The target is a DUF3870 domain-containing protein from Bacillaceae, and the sequence shown may be just one domain of it. The site spans helices, strands and nearby loops, and the binder is an 83-residue helical minibinder.

Target sequence: MVSNNTILTTGFAQLPKGTTQYEKYQSLAVVLVINVETEVIEDVEFTFIADLTNYYLTSLVRGYDLKQGINPLIEILRSRVLIPSQGAVIQSIKSAWDRYKESKTLAYAL

Starting binder: SNLSAAEKKARKKRLIAALKAALATVKASESVEVFFELYDEITDSPDYEAFMEGDEDDATTRFFRLMNRFRDLKFAIQARQAQ

Computed backbone of the complex, before any changes:
């Protein structure tokens, strides 16, 4: 169960051609559950075929405090995720981050 | 990366221009295949690495905003073709 103060956002990236994942899905998706009060990522899911890959990525991202900005998380991903799809992982996270920032900007304007 | 600030700025400017052109091309063609071709050109560009660092400048924000619009266009084309 997610808390009442959360929102769900998604990010997408195109996978590298020639990977098994690309042949099946073409895109990588990430889903973030963000607590809007604390700005902590309470939960995350990636759409890789391998459960181990998704589990490891979740372990790096879950609990991250977005009040720090996205840059420390990107650096963790760059240093710890040594796979051909690293760029897609980073891009999907930046995609979701931009959608989150956009939604907050609109909320402040209203 | 040890690129100078001026070189990073130039790389970002070039790739943003390429992405805007790609978006316009896919809008005109309504083609998911053209989207994949142009998406690959953007992400395979040497200039793309300037955006994968941790910088939170205006160019980086604009680039990922445009990337989201580009993917949204592809999803919209796919949804129309599935009807």
């Amino acid at each position: 169960m997610v808390s009442n103060n959360t929102i769900l956002t998604t990010g997408f990236a195109q996978l590298p051609k020639g990977t098994t994942q690309y042949e099946k899905y073409q895109s990588l998706a990430v889903v973030l559950v963000i607590n809007v009060e604390t700005e902590v990522i309470e939960d995350v899911e990636f759409t890789f075929i391998a459960d181990l890959t998704n589990y490891y990525l979740t372990s790096l991202v879950r609990g991250y405090d977005l009040k720090q900005g996205i840059n420390p998380l990107i650096e963790i991903l760059r240093s710890r995720v040594l796979i051909p799809s690293q760029g897609a992982v980073i891009q999907s996270i930046k995609s979701a981050w931009d959608r989150y920032k956009e939604s907050k900007t609109l909320a402040y304007a209203l | 990366s040890n690129l100078s600030a001026a070189e990073k700025k130039a790389r970002k400017k070039r790739l943003i221009a390429a992405l805007k052109a790609a978006l316009a091309t896919v809008k005109a063609s309504e083609s998911v295949e053209v989207f994949f071709e142009l998406y690959d050109e953007i992400t395979d560009s040497p200039d793309y690495e300037a955006f994968m660092e941790g910088d939170e400048d205006d160019a980086t924000t604009r680039f990922f905003r445009l990337m989201n619009r580009f993917r949204d266009l592809k999803f919209a084309i796919q949804a129309r073709q599935a009807q």

The target's strands present F12, A13 and Q14, while its helices present polar N71, Q91 and S95 and charged K94, D98, R99, K101 and E102. All structures and binding outcomes here are computed, not measured.

Problem: Is the target predicted to be bound less tightly after binder edits F to I at position 64, R to F at position 65 and M to K at position 67?

Solution: Yes, far less tightly. In helix 4 of the starting binder, F64 rests against target Q91 and K94, R65 forms a salt bridge with target D98, and M67 grazes target Q91. The variant cannot be placed reliably, and no single edit can be blamed, so the starting design stays.

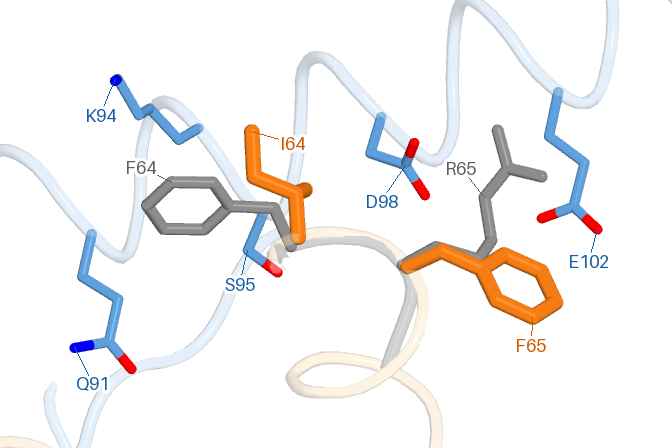
F to I at position 64 and R to F at position 65, overlaid on the earlier pose, with old side chains gray, new ones orange and target residues including Q91, K94 and D98 blue. The close-ups each come from a single predicted structure, whose polar contacts are dashed; only those that persist from model to model count as bonds in the text.

Problem: Should R to W at position 71 be avoided?

Solution: No, it greatly boosts predicted binding. In helix 4, arginine touches target F12 and hydrogen-bonds to its backbone and to target Q91. Tryptophan spreads across target F12, A13, Q14 and S27. Its broad ring probably covers the strands well enough to outweigh several lost hydrogen bonds. This variant becomes the best design so far.

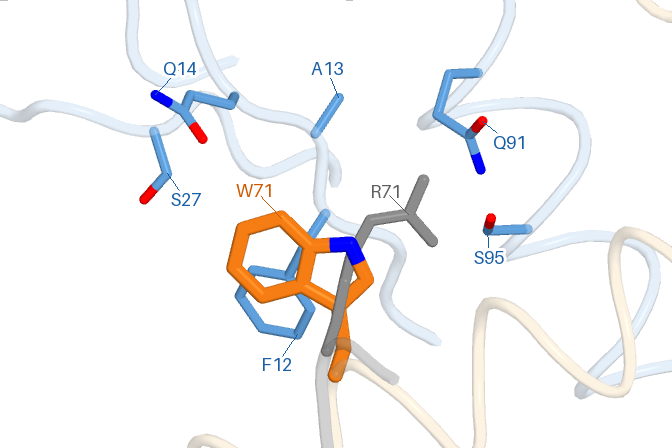
R to W at position 71, with target F12, A13, Q14 and S27.

Problem: Up, down, or flat: predicted binding after Y to N at position 39, M to E at position 52 and D to Q at position 72?

Solution: Sharply down. Before the edits, binder Y39 lies against target A13 and Q14, binder M52 touches target I90, and binder D72 pairs with target R99. The variant has no dependable pose. Lost packing or lost charge pairing could be responsible, and the edits are dropped.

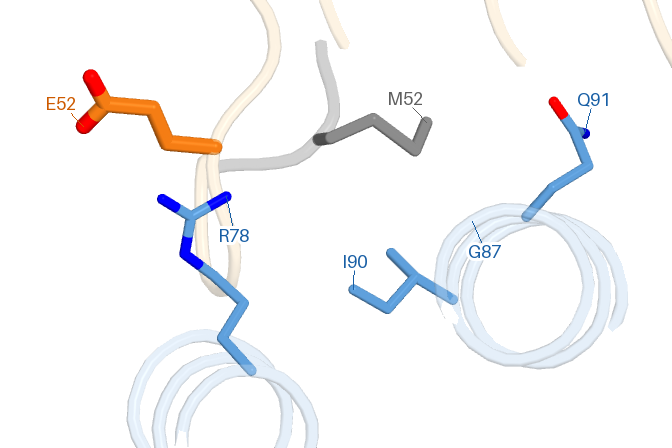
M to E at position 52, overlaid on the earlier pose, with target R78, G87 and I90.

Problem: Is the variant with N to Q at position 68 a stronger binder?

Solution: No, it is predicted to be much weaker. Binder N68, in helix 4, hydrogen-bonds to the backbone of target S95 and nestles against S95 and R99. Glutamine offers the same amide on a longer arm, so length may be the trouble, though no reliable pose confirms this. Asparagine stays.

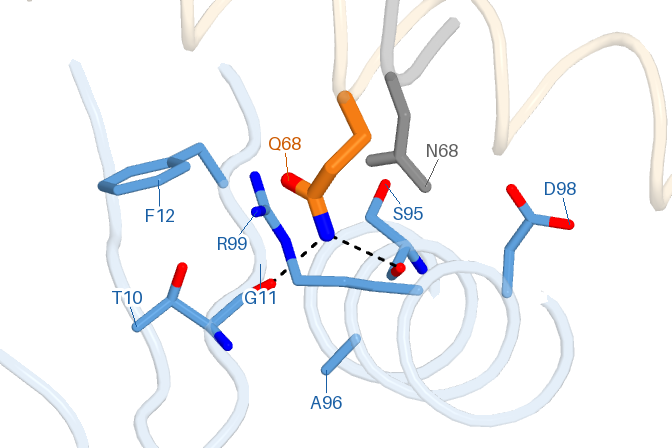
N to Q at position 68, with target S95, D98 and R99.

Problem: Does F to R at position 64 weaken or strengthen the association with the target?

Solution: It greatly weakens the modelled association. The binder's ring lies against target Q91 and K94, and arginine would bring a positive charge near that lysine. Repulsion and lost packing are plausible, but the new pose is uncertain. Phenylalanine stays.

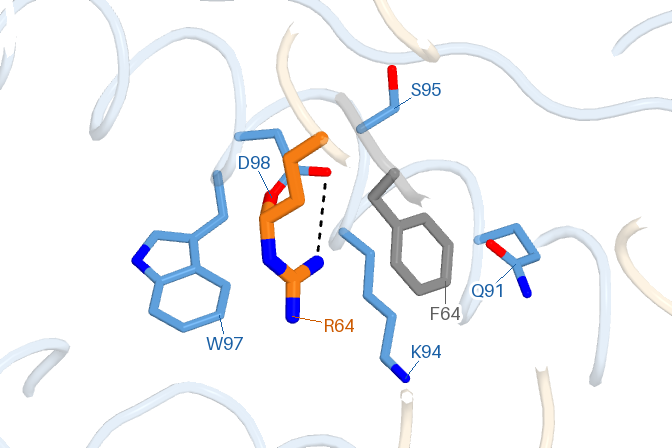
F to R at position 64, with target Q91 and K94.

Problem: Will the target be bound less tightly after E to R at position 56, F to L at position 64 and D to E at position 72?

Solution: Yes, far less tightly, by prediction. The edits alter the binder's loop contact with target G69, I70 and W97, its ring against target Q91 and K94, and its salt bridge to target R99. The new contacts are unknown and the effects inseparable. None is kept.

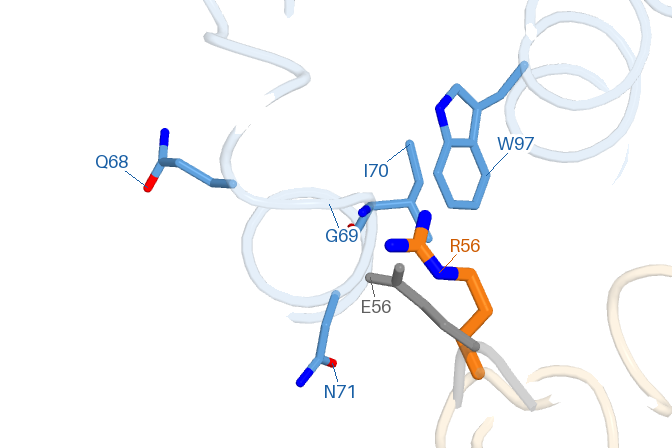
E to R at position 56, overlaid on the earlier pose, with target G69, I70 and W97.

Problem: Should R to F at position 65, on its own, be avoided?

Solution: Yes, predicted binding drops steeply. In the best design so far, binder R65 forms salt bridges with target D98 and E102. Phenylalanine still leans on E102 but has no charge to offer this acidic patch, which probably explains the loss. The edit is dropped.

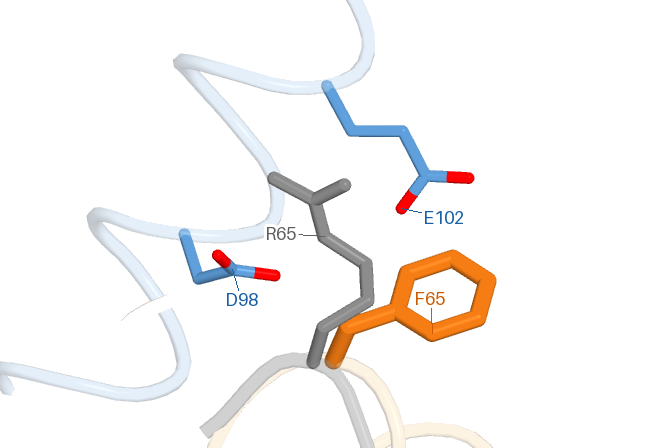
R to F at position 65, with target D98 and E102.

Problem: Up, down, or flat: predicted binding after R to N at position 65?

Solution: Far down. Short, neutral asparagine scarcely reaches target D98 and E102, and both salt bridges vanish. Polarity alone seems no substitute for reach and positive charge, so arginine stays.

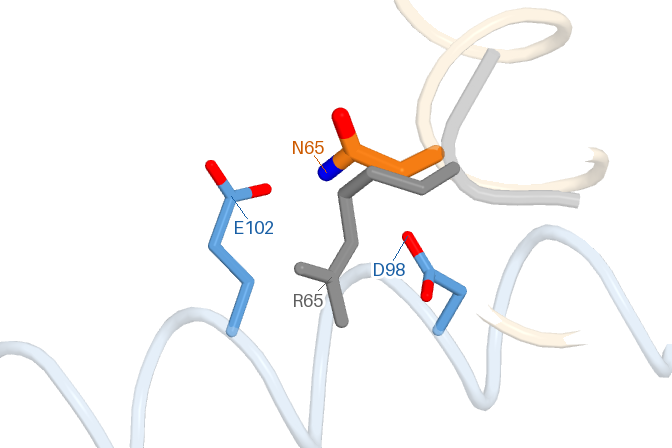
R to N at position 65, with target D98 and E102.

Problem: Is the variant with M to Y at position 67 a stronger binder?

Solution: No, it is predicted to be weaker. Methionine only brushes target Q91 and S95, whereas tyrosine presses against target F12 and S95 and hydrogen-bonds to the F12 backbone. However, binder M52 loses its packing with target I90, and binder E56 with target I70 and W97. The larger ring may gain locally at a cost elsewhere. Methionine stays.

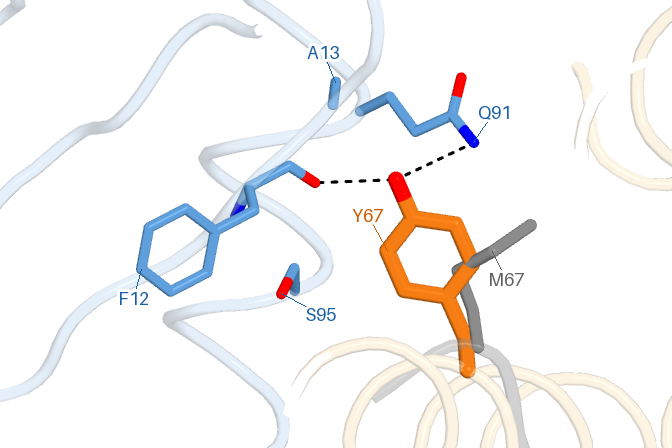
M to Y at position 67, with target F12 and S95.

Problem: Do Y to F at position 39, D to A at position 40 and R to K at position 65 weaken or strengthen the association?

Solution: They greatly weaken the computed association. In helix 2, binder F39 keeps the packing but loses tyrosine's hydrogen bond to the target Q14 backbone. Binder A40 makes a backbone hydrogen bond to target Q14 but gives up the salt bridge to target K17. Binder K65 pairs with target D98 alone. Any of these losses may matter, and none of the edits is kept.

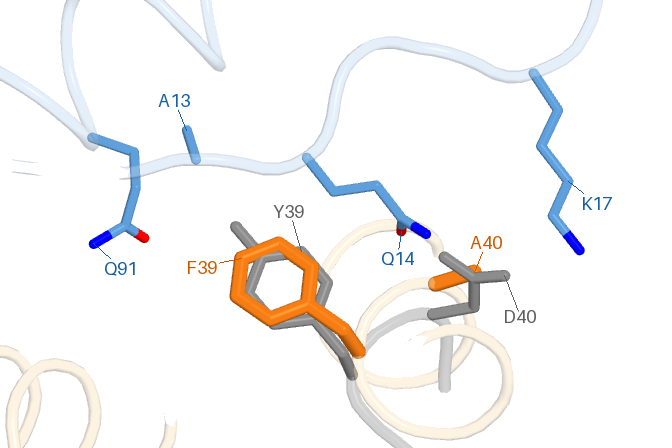
Y to F at position 39 and D to A at position 40, with target A13, Q14 and K17.

Problem: Will the target be bound less tightly after G to P at position 54?

Solution: No, it is expected to be bound more tightly. The binder's loop glycine hardly meets target N71, while proline settles against target N71, I74 and E75 and makes a backbone hydrogen bond to N71. Binder D55 and E56 also gain contact with that asparagine. Proline probably adds surface and steadies the loop, and it is carried forward.

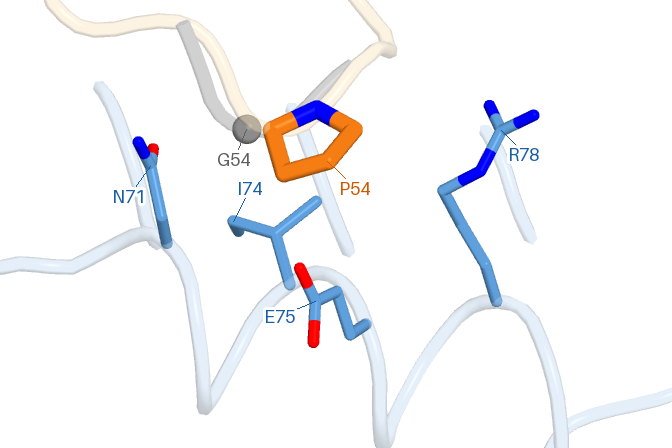
G to P at position 54, with target N71, I74 and E75.

Problem: Should F to Q at position 36 be avoided?

Solution: Not necessarily; it is predicted to be about neutral. This helix 2 position trades packing against target Q14 and Y25 for a hydrogen bond to Q14, apparently an even exchange. The best design so far keeps phenylalanine.

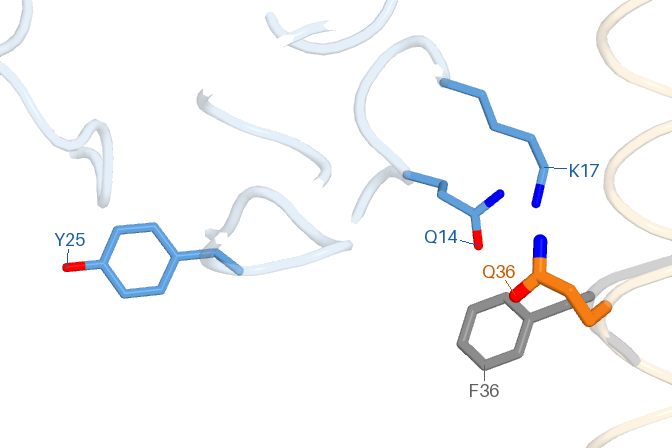
F to Q at position 36, with target Q14 and Y25.

Problem: Up, down, or flat: predicted binding after A to L at position 50, M to L at position 52 and E to D at position 56?

Solution: Up. In helix 3, position 50 has no consistent target contact either way, and binder L52 preserves methionine's packing against target G87 and I90 and its backbone hydrogen bond to target R78. Binder D56 exchanges contacts with target I70, N71 and W97 for a salt bridge to target K101. That may help, but no edit is isolated. All three are carried forward.

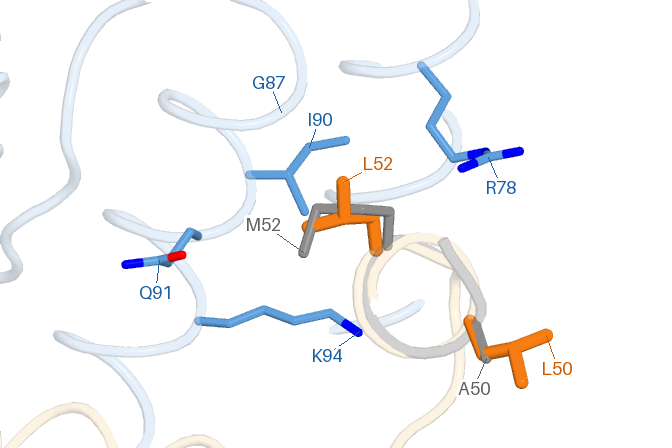
M to L at position 52 and A to L at position 50, with target R78, G87 and I90.

Problem: Is the variant with Y to K at position 48, P to Q at position 54 and F to Y at position 75 a stronger binder?

Solution: No, it is predicted to be far weaker. Beforehand, binder Y48 hydrogen-bonds to target Q91, binder P54 meets target N71, I74 and E75, and binder F75 touches target F12. With no trustworthy pose, the contacts cannot identify the cause. The edits are dropped.

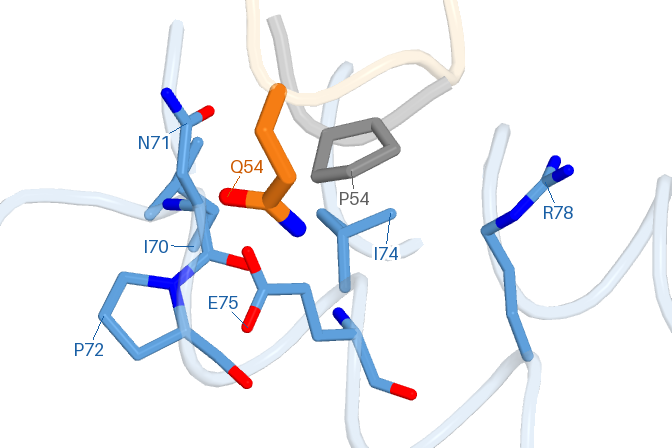
P to Q at position 54, overlaid on the earlier pose, with target N71, I74 and E75.

Problem: Do L to A at position 50, L to M at position 52 and P to G at position 54 weaken or strengthen the association?

Solution: They greatly weaken the predicted association. Glycine loses proline's packing, methionine loses the backbone hydrogen bond to target R78, and binder D55 loses its backbone hydrogen bonds to target N71 and K94. A looser loop would fit the earlier gain from proline alone, though the other reversions may contribute. None is kept.

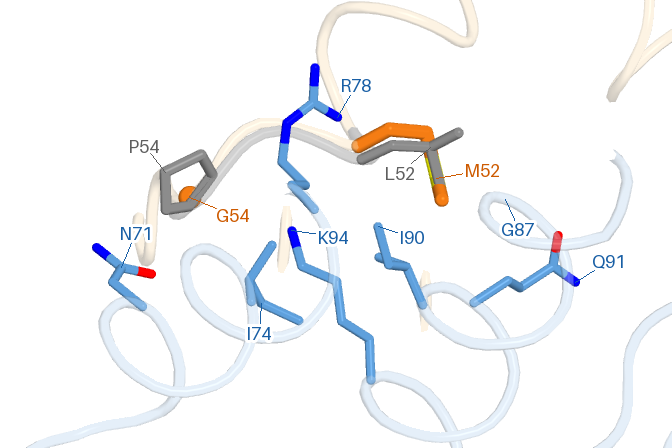
L to M at position 52 and P to G at position 54, with target N71, I74, R78 and I90.

Problem: Will the target be bound less tightly after D to E at position 40?

Solution: No, about equally tightly, as modelled. Aspartate forms a salt bridge with target K17, while glutamate only skims it, suggesting that this bridge contributes little. Aspartate stays.

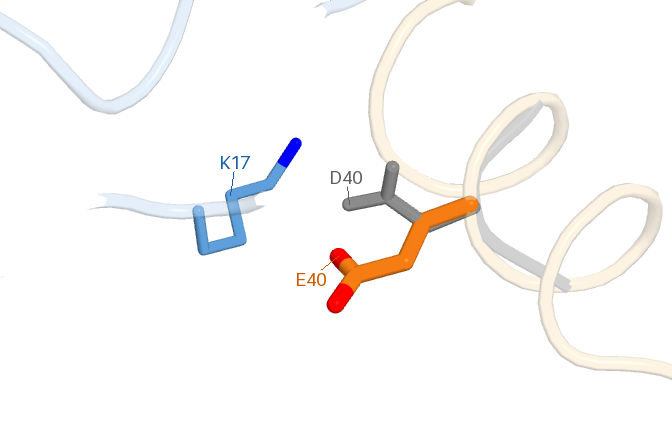
D to E at position 40, with target K17.

Problem: Should N to E at position 68 be avoided?

Solution: Yes, predicted binding drops sharply. Glutamate hydrogen-bonds to the backbone of target R99 instead of S95 and brings negative charge close to target D98 and E102. Binder D56 and T61 also lose their links to target K101. Repulsion is plausible, but neutral glutamine fares badly too, so length may be the shared problem. Asparagine stays.

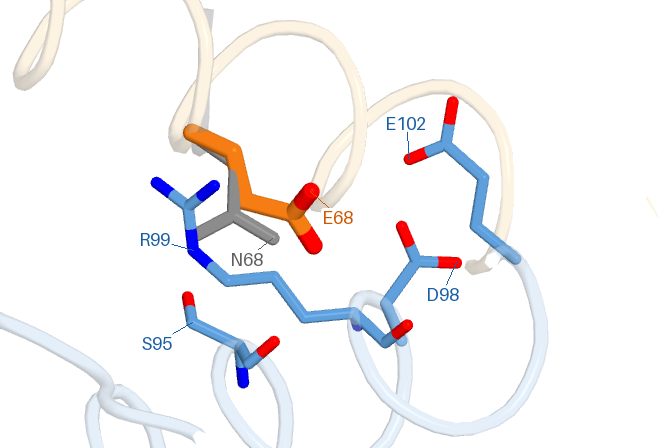
N to E at position 68, with target S95, D98, R99 and E102.

The overall best design carries R to W at position 71, G to P at position 54, A to L at position 50, M to L at position 52 and E to D at position 56. Its interface is confidently modelled, and its predicted binding is far better than the starting binder's.

Final binder: SNLSAAEKKARKKRLIAALKAALATVKASESVEVFFELYDEITDSPDYELFLEPDDDDATTRFFRLMNRFWDLKFAIQARQAQ

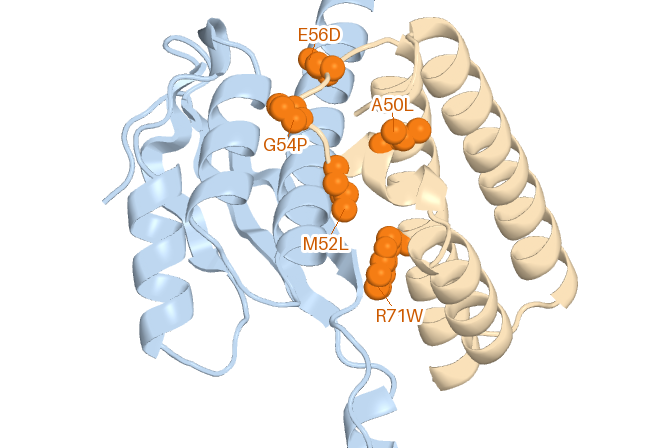
The whole final complex, with the target pale blue, the binder pale orange and side chains that differ from the start as orange spheres.

For this target, the predictions favor a broad aromatic ring at binder position 71 against target F12 and A13, and proline at position 54 against target N71, I74 and E75. Along helix 4, they favor phenylalanine at 64, compact asparagine at 68, and a long, positive arginine at 65 that reaches both target D98 and E102. Tyrosine at 39, leucines at 50 and 52, and aspartate at 56 have support only from combined edits, while positions 36 and 40 tolerate glutamine and glutamate respectively. The predictions disfavor arginine at 64, uncharged replacements at 65, bulky tyrosine at 67 and longer side chains at 68.